Client: The target is a bacterial DUF2442 domain-containing protein: MIISPKKVWFDEDSMWVGLNDARVIGVPLAWFPRLLNATVAERERFELSAFGIHWEHLDEDISVEGLLAGQGDLTRTPIKVA

The starting antibody Fv, numbered sequentially along its heavy chain (HC) and light chain (LC), is: VH: QVQLVQSGAEVKKPGSSVKVSCKASGGKISNLPFSWVRQAPGQGLEWMGWIVAVLEVTNYAQKFQGRVIITADESSNTAYMELNSLKSEDTAVYYCAKPDLINGIYYIDTGRSPLAIWGQGTMVTVSS VL: DIVLTQTPLSLPVSLGDQASISCRSSQSLVDSDGNIYLHWYLQKPGQSPKLLIYKASNRASGVPDRFSGSGSGTDFTLKISRVEAEDLGVYFCSQTLQNPPRTFGAGTKLELK

This is the structural model for those sequences.
Amino acid sequence: MIISPKKVWFDEDSMWVGLNDARVIGVPLAWFPRLLNATVAERERFELSAFGIHWEHLDEDISVEGLLAGQGDLTRTPIKVA
Amino acid sequence: QVQLVQSGAEVKKPGSSVKVSCKASGGKISNLPFSWVRQAPGQGLEWMGWIVAVLEVTNYAQKFQGRVIITADESSNTAYMELNSLKSEDTAVYYCAKPDLINGIYYIDTGRSPLAIWGQGTMVTVSS
Amino acid sequence: DIVLTQTPLSLPVSLGDQASISCRSSQSLVDSDGNIYLHWYLQKPGQSPKLLIYKASNRASGVPDRFSGSGSGTDFTLKISRVEAEDLGVYFCSQTLQNPPRTFGAGTKLELK
Repeated sequence: MIISPKKVWFDEDSMWVGLNDARVIGVPLAWFPRLLNATVAERERFELSAFGIHWEHLDEDISVEGLLAGQGDLTRTPIKVA
Repeated sequence: QVQLVQSGAEVKKPGSSVKVSCKASGGKISNLPFSWVRQAPGQGLEWMGWIVAVLEVTNYAQKFQGRVIITADESSNTAYMELNSLKSEDTAVYYCAKPDLINGIYYIDTGRSPLAIWGQGTMVTVSS
Repeated sequence: DIVLTQTPLSLPVSLGDQASISCRSSQSLVDSDGNIYLHWYLQKPGQSPKLLIYKASNRASGVPDRFSGSGSGTDFTLKISRVEAEDLGVYFCSQTLQNPPRTFGAGTKLELK
């Protein structure tokens, strides 16, 4: 089964990605400066694909594979949001 | 920070049902896995189930399968736990709880995150 | 289900003592991602549980550095270097590697002699 994003939502400092296998990934917005500096309306204008999330007007692409692989490494090296 | 406030204590008869509410403030109830945990008097903690409302997913511990219903109402920002066919053994404090980001560290699988935020608990007494 | 066995079930102490609480899991709590899905909670009398340690050794926000967690695989320890009155209560270990269901140890009551 391909693990795909099902839903994406935001709080003040985080992006949340729900996957089709019922997992939920939380990431700091500070890791994605284009999203961090965007308005709420701009962040919410994304397209979901089988493999990731695309913001056409922000020129931002985030893959589920990249989130799953990168988060393992990043959870061992804490990052402080400024 | 998110705060969870639960409905008040209830006294129930065997065979009846109880529905406990848990209202969130400072954040949306639907954003993360949201759990119910109970504690019988003088006993340990027992996880009952969770809901991921945004994904329309519920999971229950097998012990409670068929008796527990966990729901969420996004418009009122309130989660509910309903336990049916009550027995004296169901006398317990019932807690709602959720994960949170800890020290700015994110998690790959928030279903595996610890329960960082807890409601105050709701005592449910089942007696004839 | 993953069974967590805590020892001791009761730990009488004097203030200022060191305290050590053990939690043993029926199976390894280390996942392929290298994370350890064992957590510790304190429940003070009349209160809700409070998260102390997550992923075996990481202190939650606001938790004093006299609390430390260690261990991997199946054997885990929570230590308190100098017990204070506010540390009295019941300590639970919990695992989230298998979810559903999350499971808890039976608890260790830290109490005055």

Consultant: All structures and binding effects here are model predictions, so experiments might show something different.

Client: Which way does HC Tyr107Ile shift affinity? The starting design has no reliable pose, so the tyrosine's contacts are unknown.

Consultant: Neither way; predicted affinity is about unchanged. The variant also lacks a reliable pose. The starting design remains the reference, the best so far, on which each trial builds.

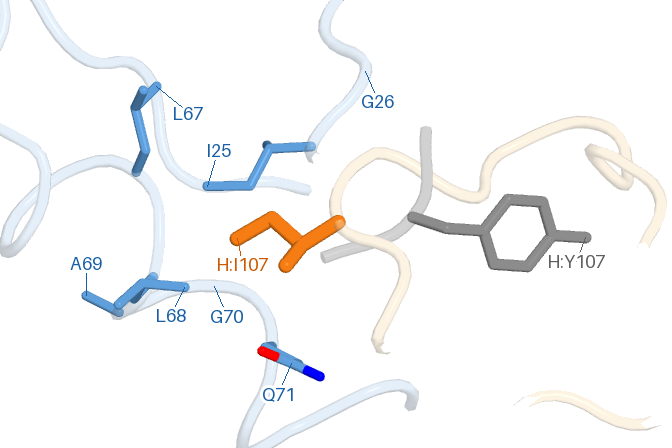
HC Tyr107Ile, with the old side chain gray, the new one orange, and target residues including Ile25, Gly26 and Leu67 blue. Here and below, any dashes link polar atoms that lie close in one sampled model; a bond that most other predictions lack is treated as absent in the text.

Client: Give a verdict on HC Tyr106Trp, again without known contacts: tighter, looser or the same?

Consultant: About the same, as predicted. The larger ring leaves the pose unresolved.

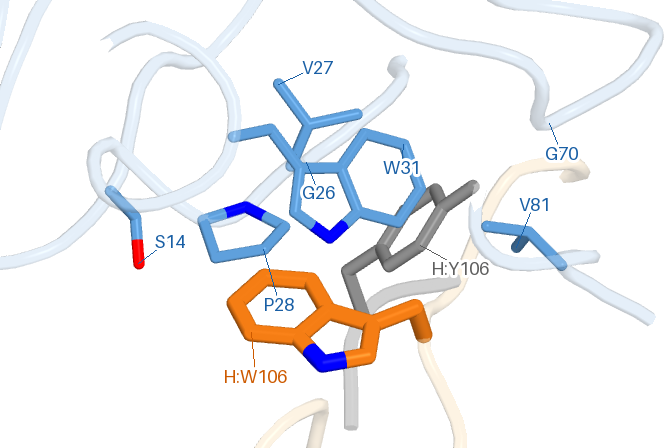
HC Tyr106Trp with target Val27, Pro28 and Trp31.

Client: Assume HC Tyr106Lys goes in instead. Is binding predicted to drop?

Consultant: No, it's predicted to stay level. With docking still uncertain, that says little about this position's preferences.

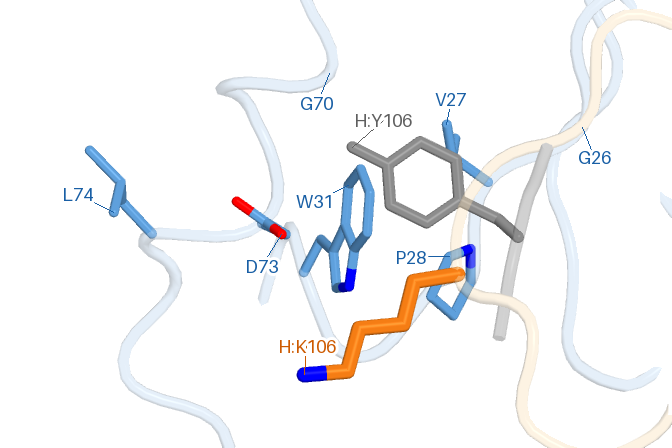
HC Tyr106Lys with target Trp31, Gly70 and Asp73.

Client: Rank HC Leu55Gly against the reference, where the leucine's partners are unknown.

Consultant: The reference is predicted to bind more strongly. Glycine may sacrifice useful hydrophobic surface or loosen CDR-H2, but neither design has a dependable pose to explain the loss.

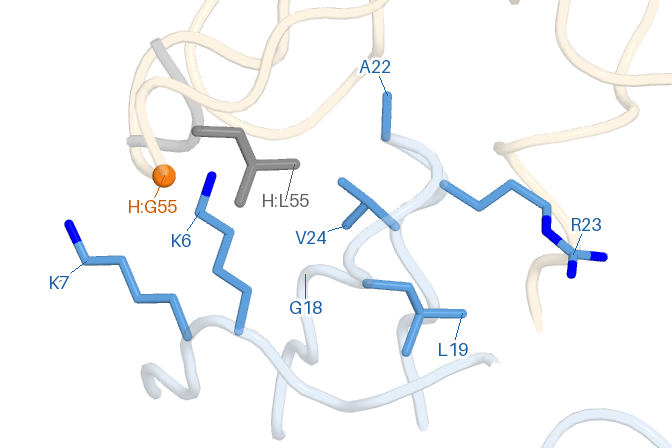
HC Leu55Gly with target Lys6, Gly18 and Ala22.

Client: How do HC Asp109Ile and Gly111Pro together affect recognition? Neither CDR-H3 residue has established contacts.

Consultant: Predicted recognition improves, and this becomes the reference. A credible pose appears: HC Ile109 forms a backbone-to-backbone hydrogen bond with target Val24, and HC Pro111 rests against target Ala22. Isoleucine may favor an extended backbone beside this target strand while proline stiffens the loop, but their contributions aren't separated here.

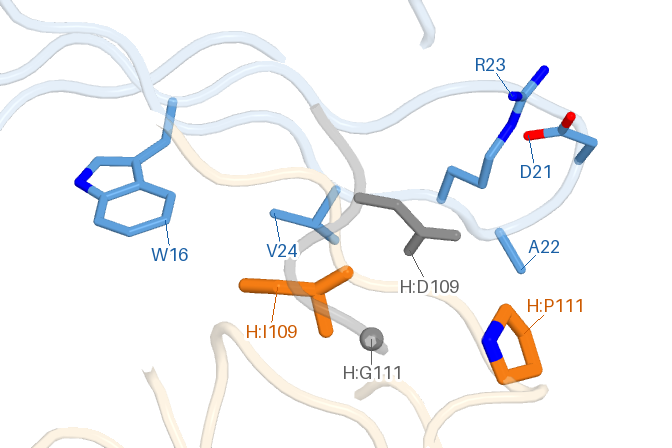
HC Asp109Ile and Gly111Pro with target Ala22, Arg23 and Val24.

Client: Which way does HC Pro111Leu move affinity, given that the proline rests on target Ala22?

Consultant: Downward; affinity is expected to drop, and the pose becomes uncertain again. Leucine is also hydrophobic, so proline's shape or backbone restraint probably matters. Proline stays.

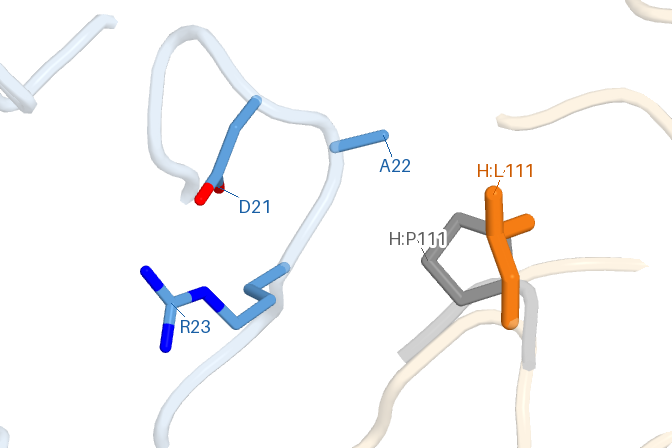
HC Pro111Leu with target Asp21, Ala22 and Arg23.

Client: HC Ile105, in CDR-H3, touches target Pro28 and Thr77. Is Ile105Pro tighter, looser or the same?

Consultant: Tighter in the prediction, so it joins the reference. The proline keeps the contact with target Pro28 and gives up Thr77. Holding the loop nearer its bound shape may outweigh that lost packing.

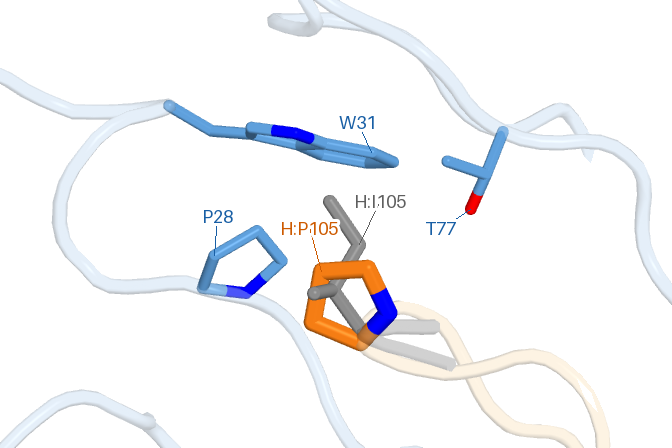
HC Ile105Pro with target Pro28, Trp31 and Thr77.

Client: HC Tyr107 now lies against target Trp16 and Gly26, sharing a backbone hydrogen bond with Gly26. Assume Tyr107Ile is introduced here. Is binding predicted to drop?

Consultant: Yes, it's predicted to drop, so tyrosine stays. The backbone bond survives, but the packing goes. A flat ring probably covers the tryptophan and the bare glycine surface better than isoleucine can. This mutation may look neutral in the starting design because there is no settled interface to damage.

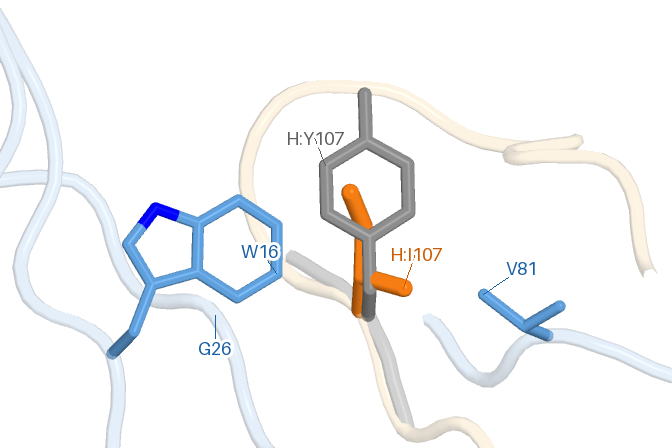
HC Tyr107Ile with target Trp16, Gly26 and Val81.

Client: Rank HC Gly104Gln against the reference. This CDR-H3 glycine has no consistent target contact.

Consultant: The reference is predicted to bind far more strongly. Glutamine only grazes target Lys80, which doesn't explain the loss. The loop may need glycine's small size or unusual backbone angles.

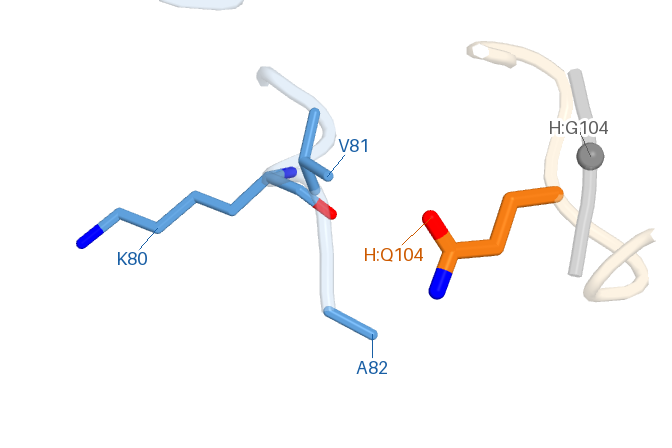
HC Gly104Gln with target Lys80, Val81 and Ala82.

Client: Help me understand how HC Ile108Trp affects recognition. The isoleucine sits against Leu68 in a target helix.

Consultant: Predicted recognition suffers badly, and the reference stands. No reliable pose remains. The bulky indole probably cannot fit where the smaller aliphatic side chain meets the helix.

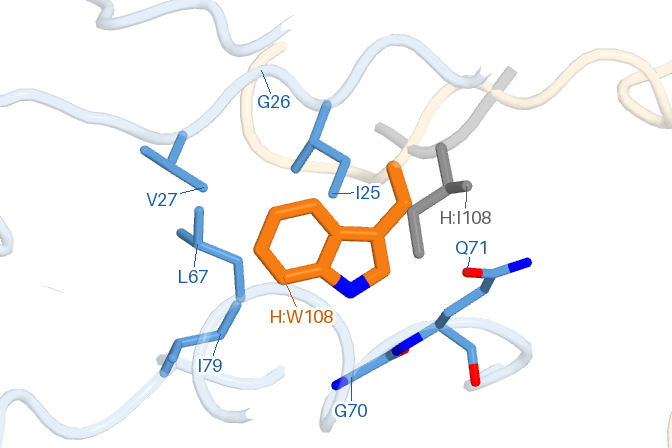
HC Ile108Trp with target Ile25, Val27 and Leu67.

Client: Which way do HC Leu55Tyr and Tyr107Val together shift affinity? The leucine contacts target Lys6, Gly18 and Ala22, and its backbone hydrogen-bonds to Lys6. HC Tyr107 still engages target Trp16 and Gly26.

Consultant: Sharply downward in the prediction, so neither is kept. The pose is no longer dependable. Tyrosine could crowd the leucine's site, and valine could forfeit the aromatic packing, but the blame can't be divided.

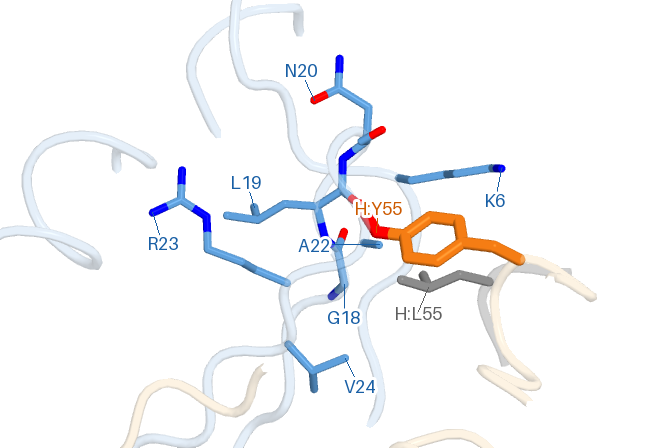
HC Leu55Tyr with target Lys6, Gly18 and Ala22.

Client: HC Tyr106 nestles against target Val27, Trp31 and Gly70 and hydrogen-bonds to the backbone of Leu67, Leu68 and Gly70. What is the verdict on Tyr106Phe?

Consultant: Looser binding is predicted, so tyrosine stays. Phenylalanine keeps the packing and adds target Gln71, but loses the hydrogen bonds. The hydroxyl likely anchors the ring to exposed backbone groups at the helix's end.

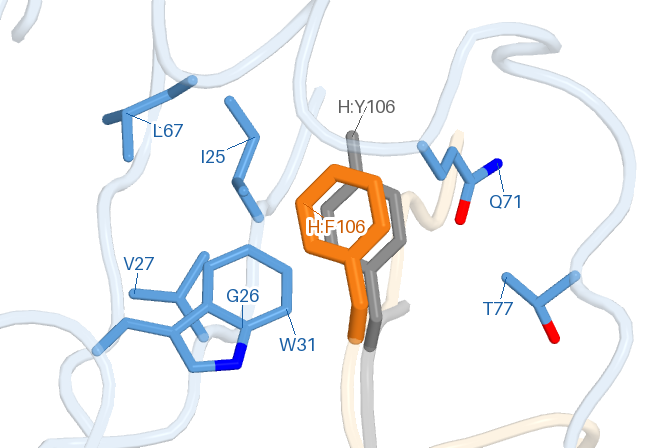
HC Tyr106Phe with target Val27, Trp31, Leu67 and Gln71.

Client: Assume HC Tyr107Ser replaces the ring lying on target Trp16 and Gly26. Is binding predicted to drop?

Consultant: Yes, it's predicted to drop steeply, and the reference holds. Serine retains the backbone bond to target Gly26, but the packing disappears and the pose shifts. As with isoleucine, backbone pairing seems unable to make up for the ring.

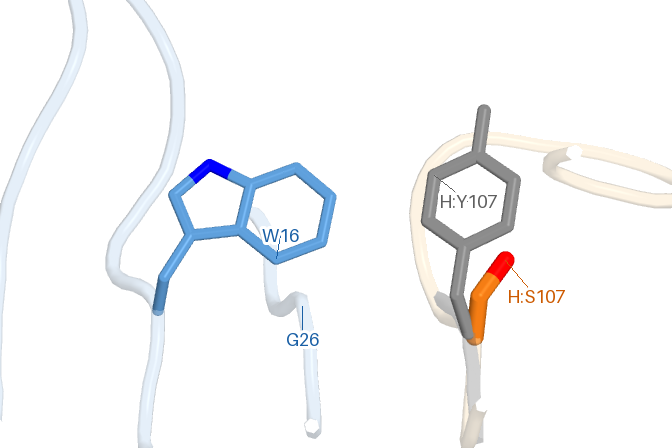
HC Tyr107Ser with target Trp16 and Gly26.

Client: HC Thr110 leans on target Arg23. Which binds more strongly, Thr110Ser or the reference?

Consultant: The variant is predicted to be far stronger and becomes the reference. Serine touches the same arginine, so the contacts don't explain the gain. Removing threonine's branching methyl may relieve crowding or backbone strain.

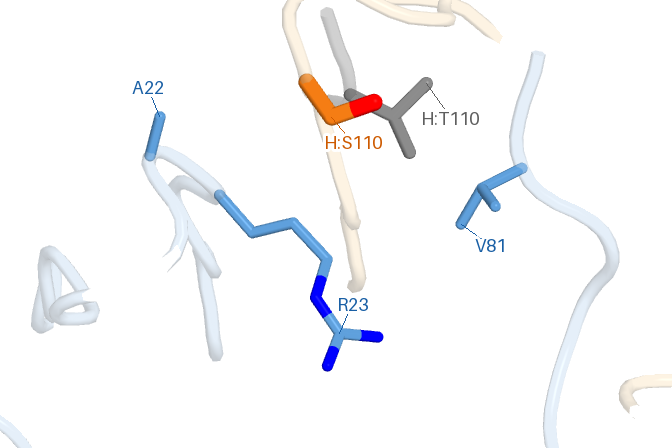
HC Thr110Ser with target Ala22, Arg23 and Val81.

Client: What do HC Ile102Pro and Ser110Asp together do to recognition? The isoleucine has no lasting target contact, while the serine meets target Arg23.

Consultant: Predicted recognition is essentially the same, so neither is carried forward. Proline makes no steady contact, and aspartate still lies against target Arg23, with no evident salt bridge. HC Val54 gains a backbone hydrogen bond to target Lys7, and HC Ile109 and Pro111 gain packing against target Val24 and Arg23, respectively. Meanwhile, HC Leu101 loses target Trp16. These changes may offset one another.

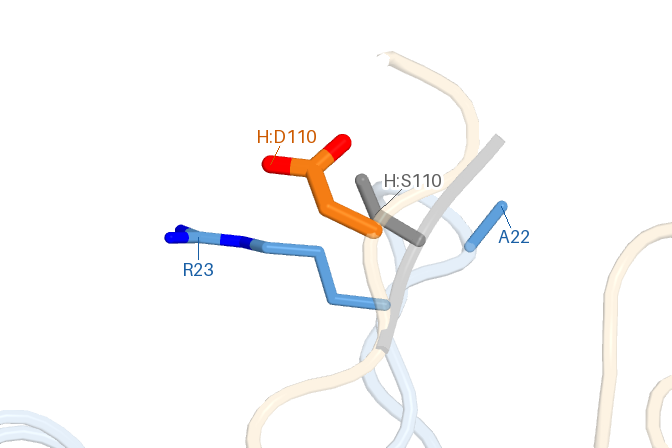
HC Ser110Asp with target Ala22 and Arg23.

Client: Which way does LC Leu97Phe shift affinity? This CDR-L3 leucine has no persistent contact with the target.

Consultant: Neither way; computed affinity is about unchanged, and the reference stays. Phenylalanine doesn't engage the target either, which probably explains it.

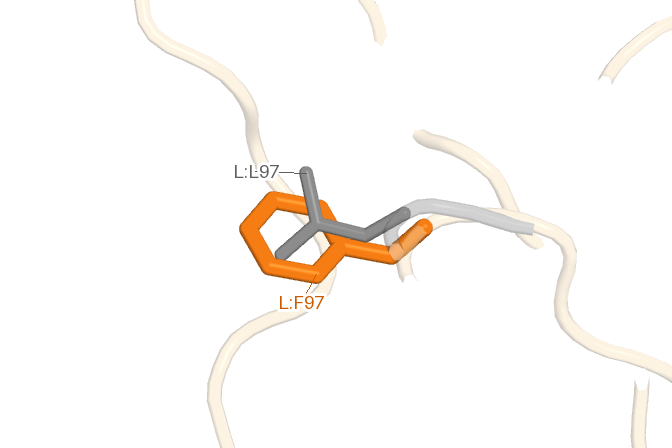
LC Leu97Phe, with no target residue near enough to draw.

Client: Give a verdict on HC Ile108Leu, at the contact with target Leu68: tighter, looser or the same?

Consultant: The prediction is about the same, so isoleucine stays. Leucine keeps target Leu68 and adds Arg23, while HC Tyr106 picks up target Ile25. A similarly sized, branched hydrophobe seems to fit, though the extra contacts bring no clear benefit.

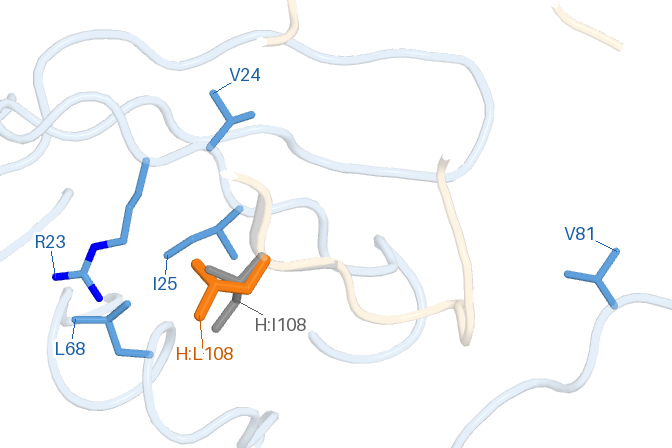
HC Ile108Leu with target Arg23, Ile25 and Leu68.

Client: Assume HC Ile108Met goes into that same spot against target Leu68. Is binding predicted to drop?

Consultant: Yes, a large drop is predicted. Methionine has the same partners as leucine, and HC Tyr106 again gains target Ile25, so contacts alone don't account for it. A flexible, unbranched chain may fit less snugly or cost more to immobilize.

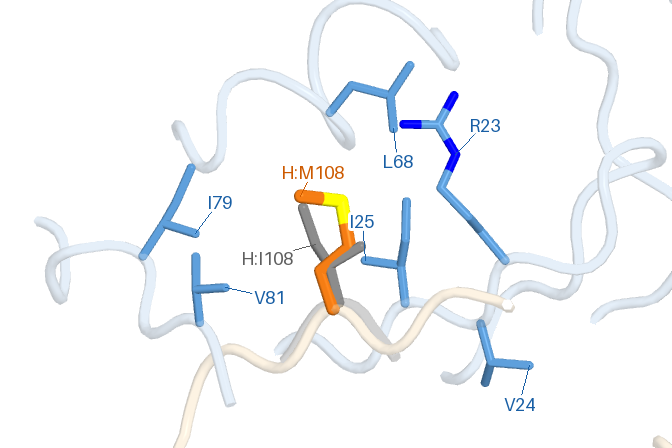
HC Ile108Met with target Arg23, Ile25 and Leu68.

Client: Which design comes out best overall?

Consultant: The one carrying HC Ile105Pro, Asp109Ile, Thr110Ser and Gly111Pro. It has a confidently modelled interface and is predicted to bind far better than the start: VH: QVQLVQSGAEVKKPGSSVKVSCKASGGKISNLPFSWVRQAPGQGLEWMGWIVAVLEVTNYAQKFQGRVIITADESSNTAYMELNSLKSEDTAVYYCAKPDLINGPYYIISPRSPLAIWGQGTMVTVSS VL: DIVLTQTPLSLPVSLGDQASISCRSSQSLVDSDGNIYLHWYLQKPGQSPKLLIYKASNRASGVPDRFSGSGSGTDFTLKISRVEAEDLGVYFCSQTLQNPPRTFGAGTKLELK

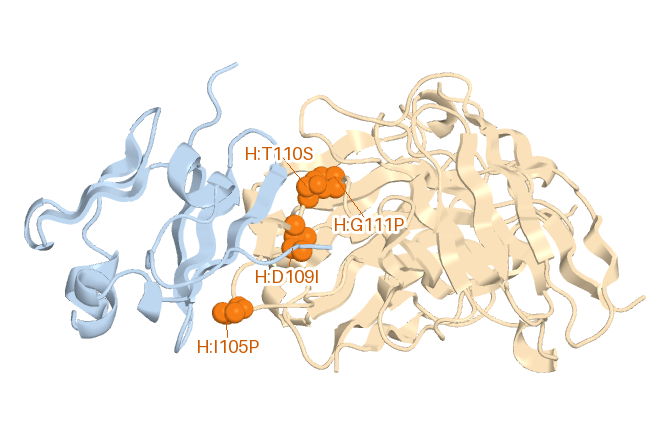
The whole final complex, with the target pale blue, the binder pale orange, and side chains that differ from the start as orange spheres.

Client: What does this target want from a binder?

Consultant: The predictions favor a CDR-H3 that lies along the target strand from Ala22 to Pro28, pairing backbones through HC Tyr107 with target Gly26 and HC Ile109 with target Val24. HC Tyr106 supplies a ring for target Val27 and Trp31, plus a hydroxyl for the backbone at the helix's end. HC Tyr107 lays its ring over target Trp16 and Gly26. HC position 108 favors a branched aliphatic residue, isoleucine or leucine, against target Leu68.

Around that core, loop shape appears to matter. The favored HC residues are Gly104, Pro105 against target Pro28, a small Ser110 beside target Arg23, and Pro111 against target Ala22. The side-chain preference at HC 109 remains open, since its isoleucine arrives together with Pro111.

CDR-H2 adds a second patch, where HC Leu55 meets target Lys6, Gly18 and Ala22. Other modelled contacts are untested by mutation: HC Val54 with target Lys7 and Trp9, HC Trp50 with target Ala22, HC Asn31 with target Trp9, and HC Leu101 with target Trp16.

On the HC, the predictions argue against glycine at 55, glutamine at 104, losing the hydroxyl at 106 or the ring at 107, tryptophan or methionine at 108, and leucine at 111. They also caution against judging a mutation by added contacts alone.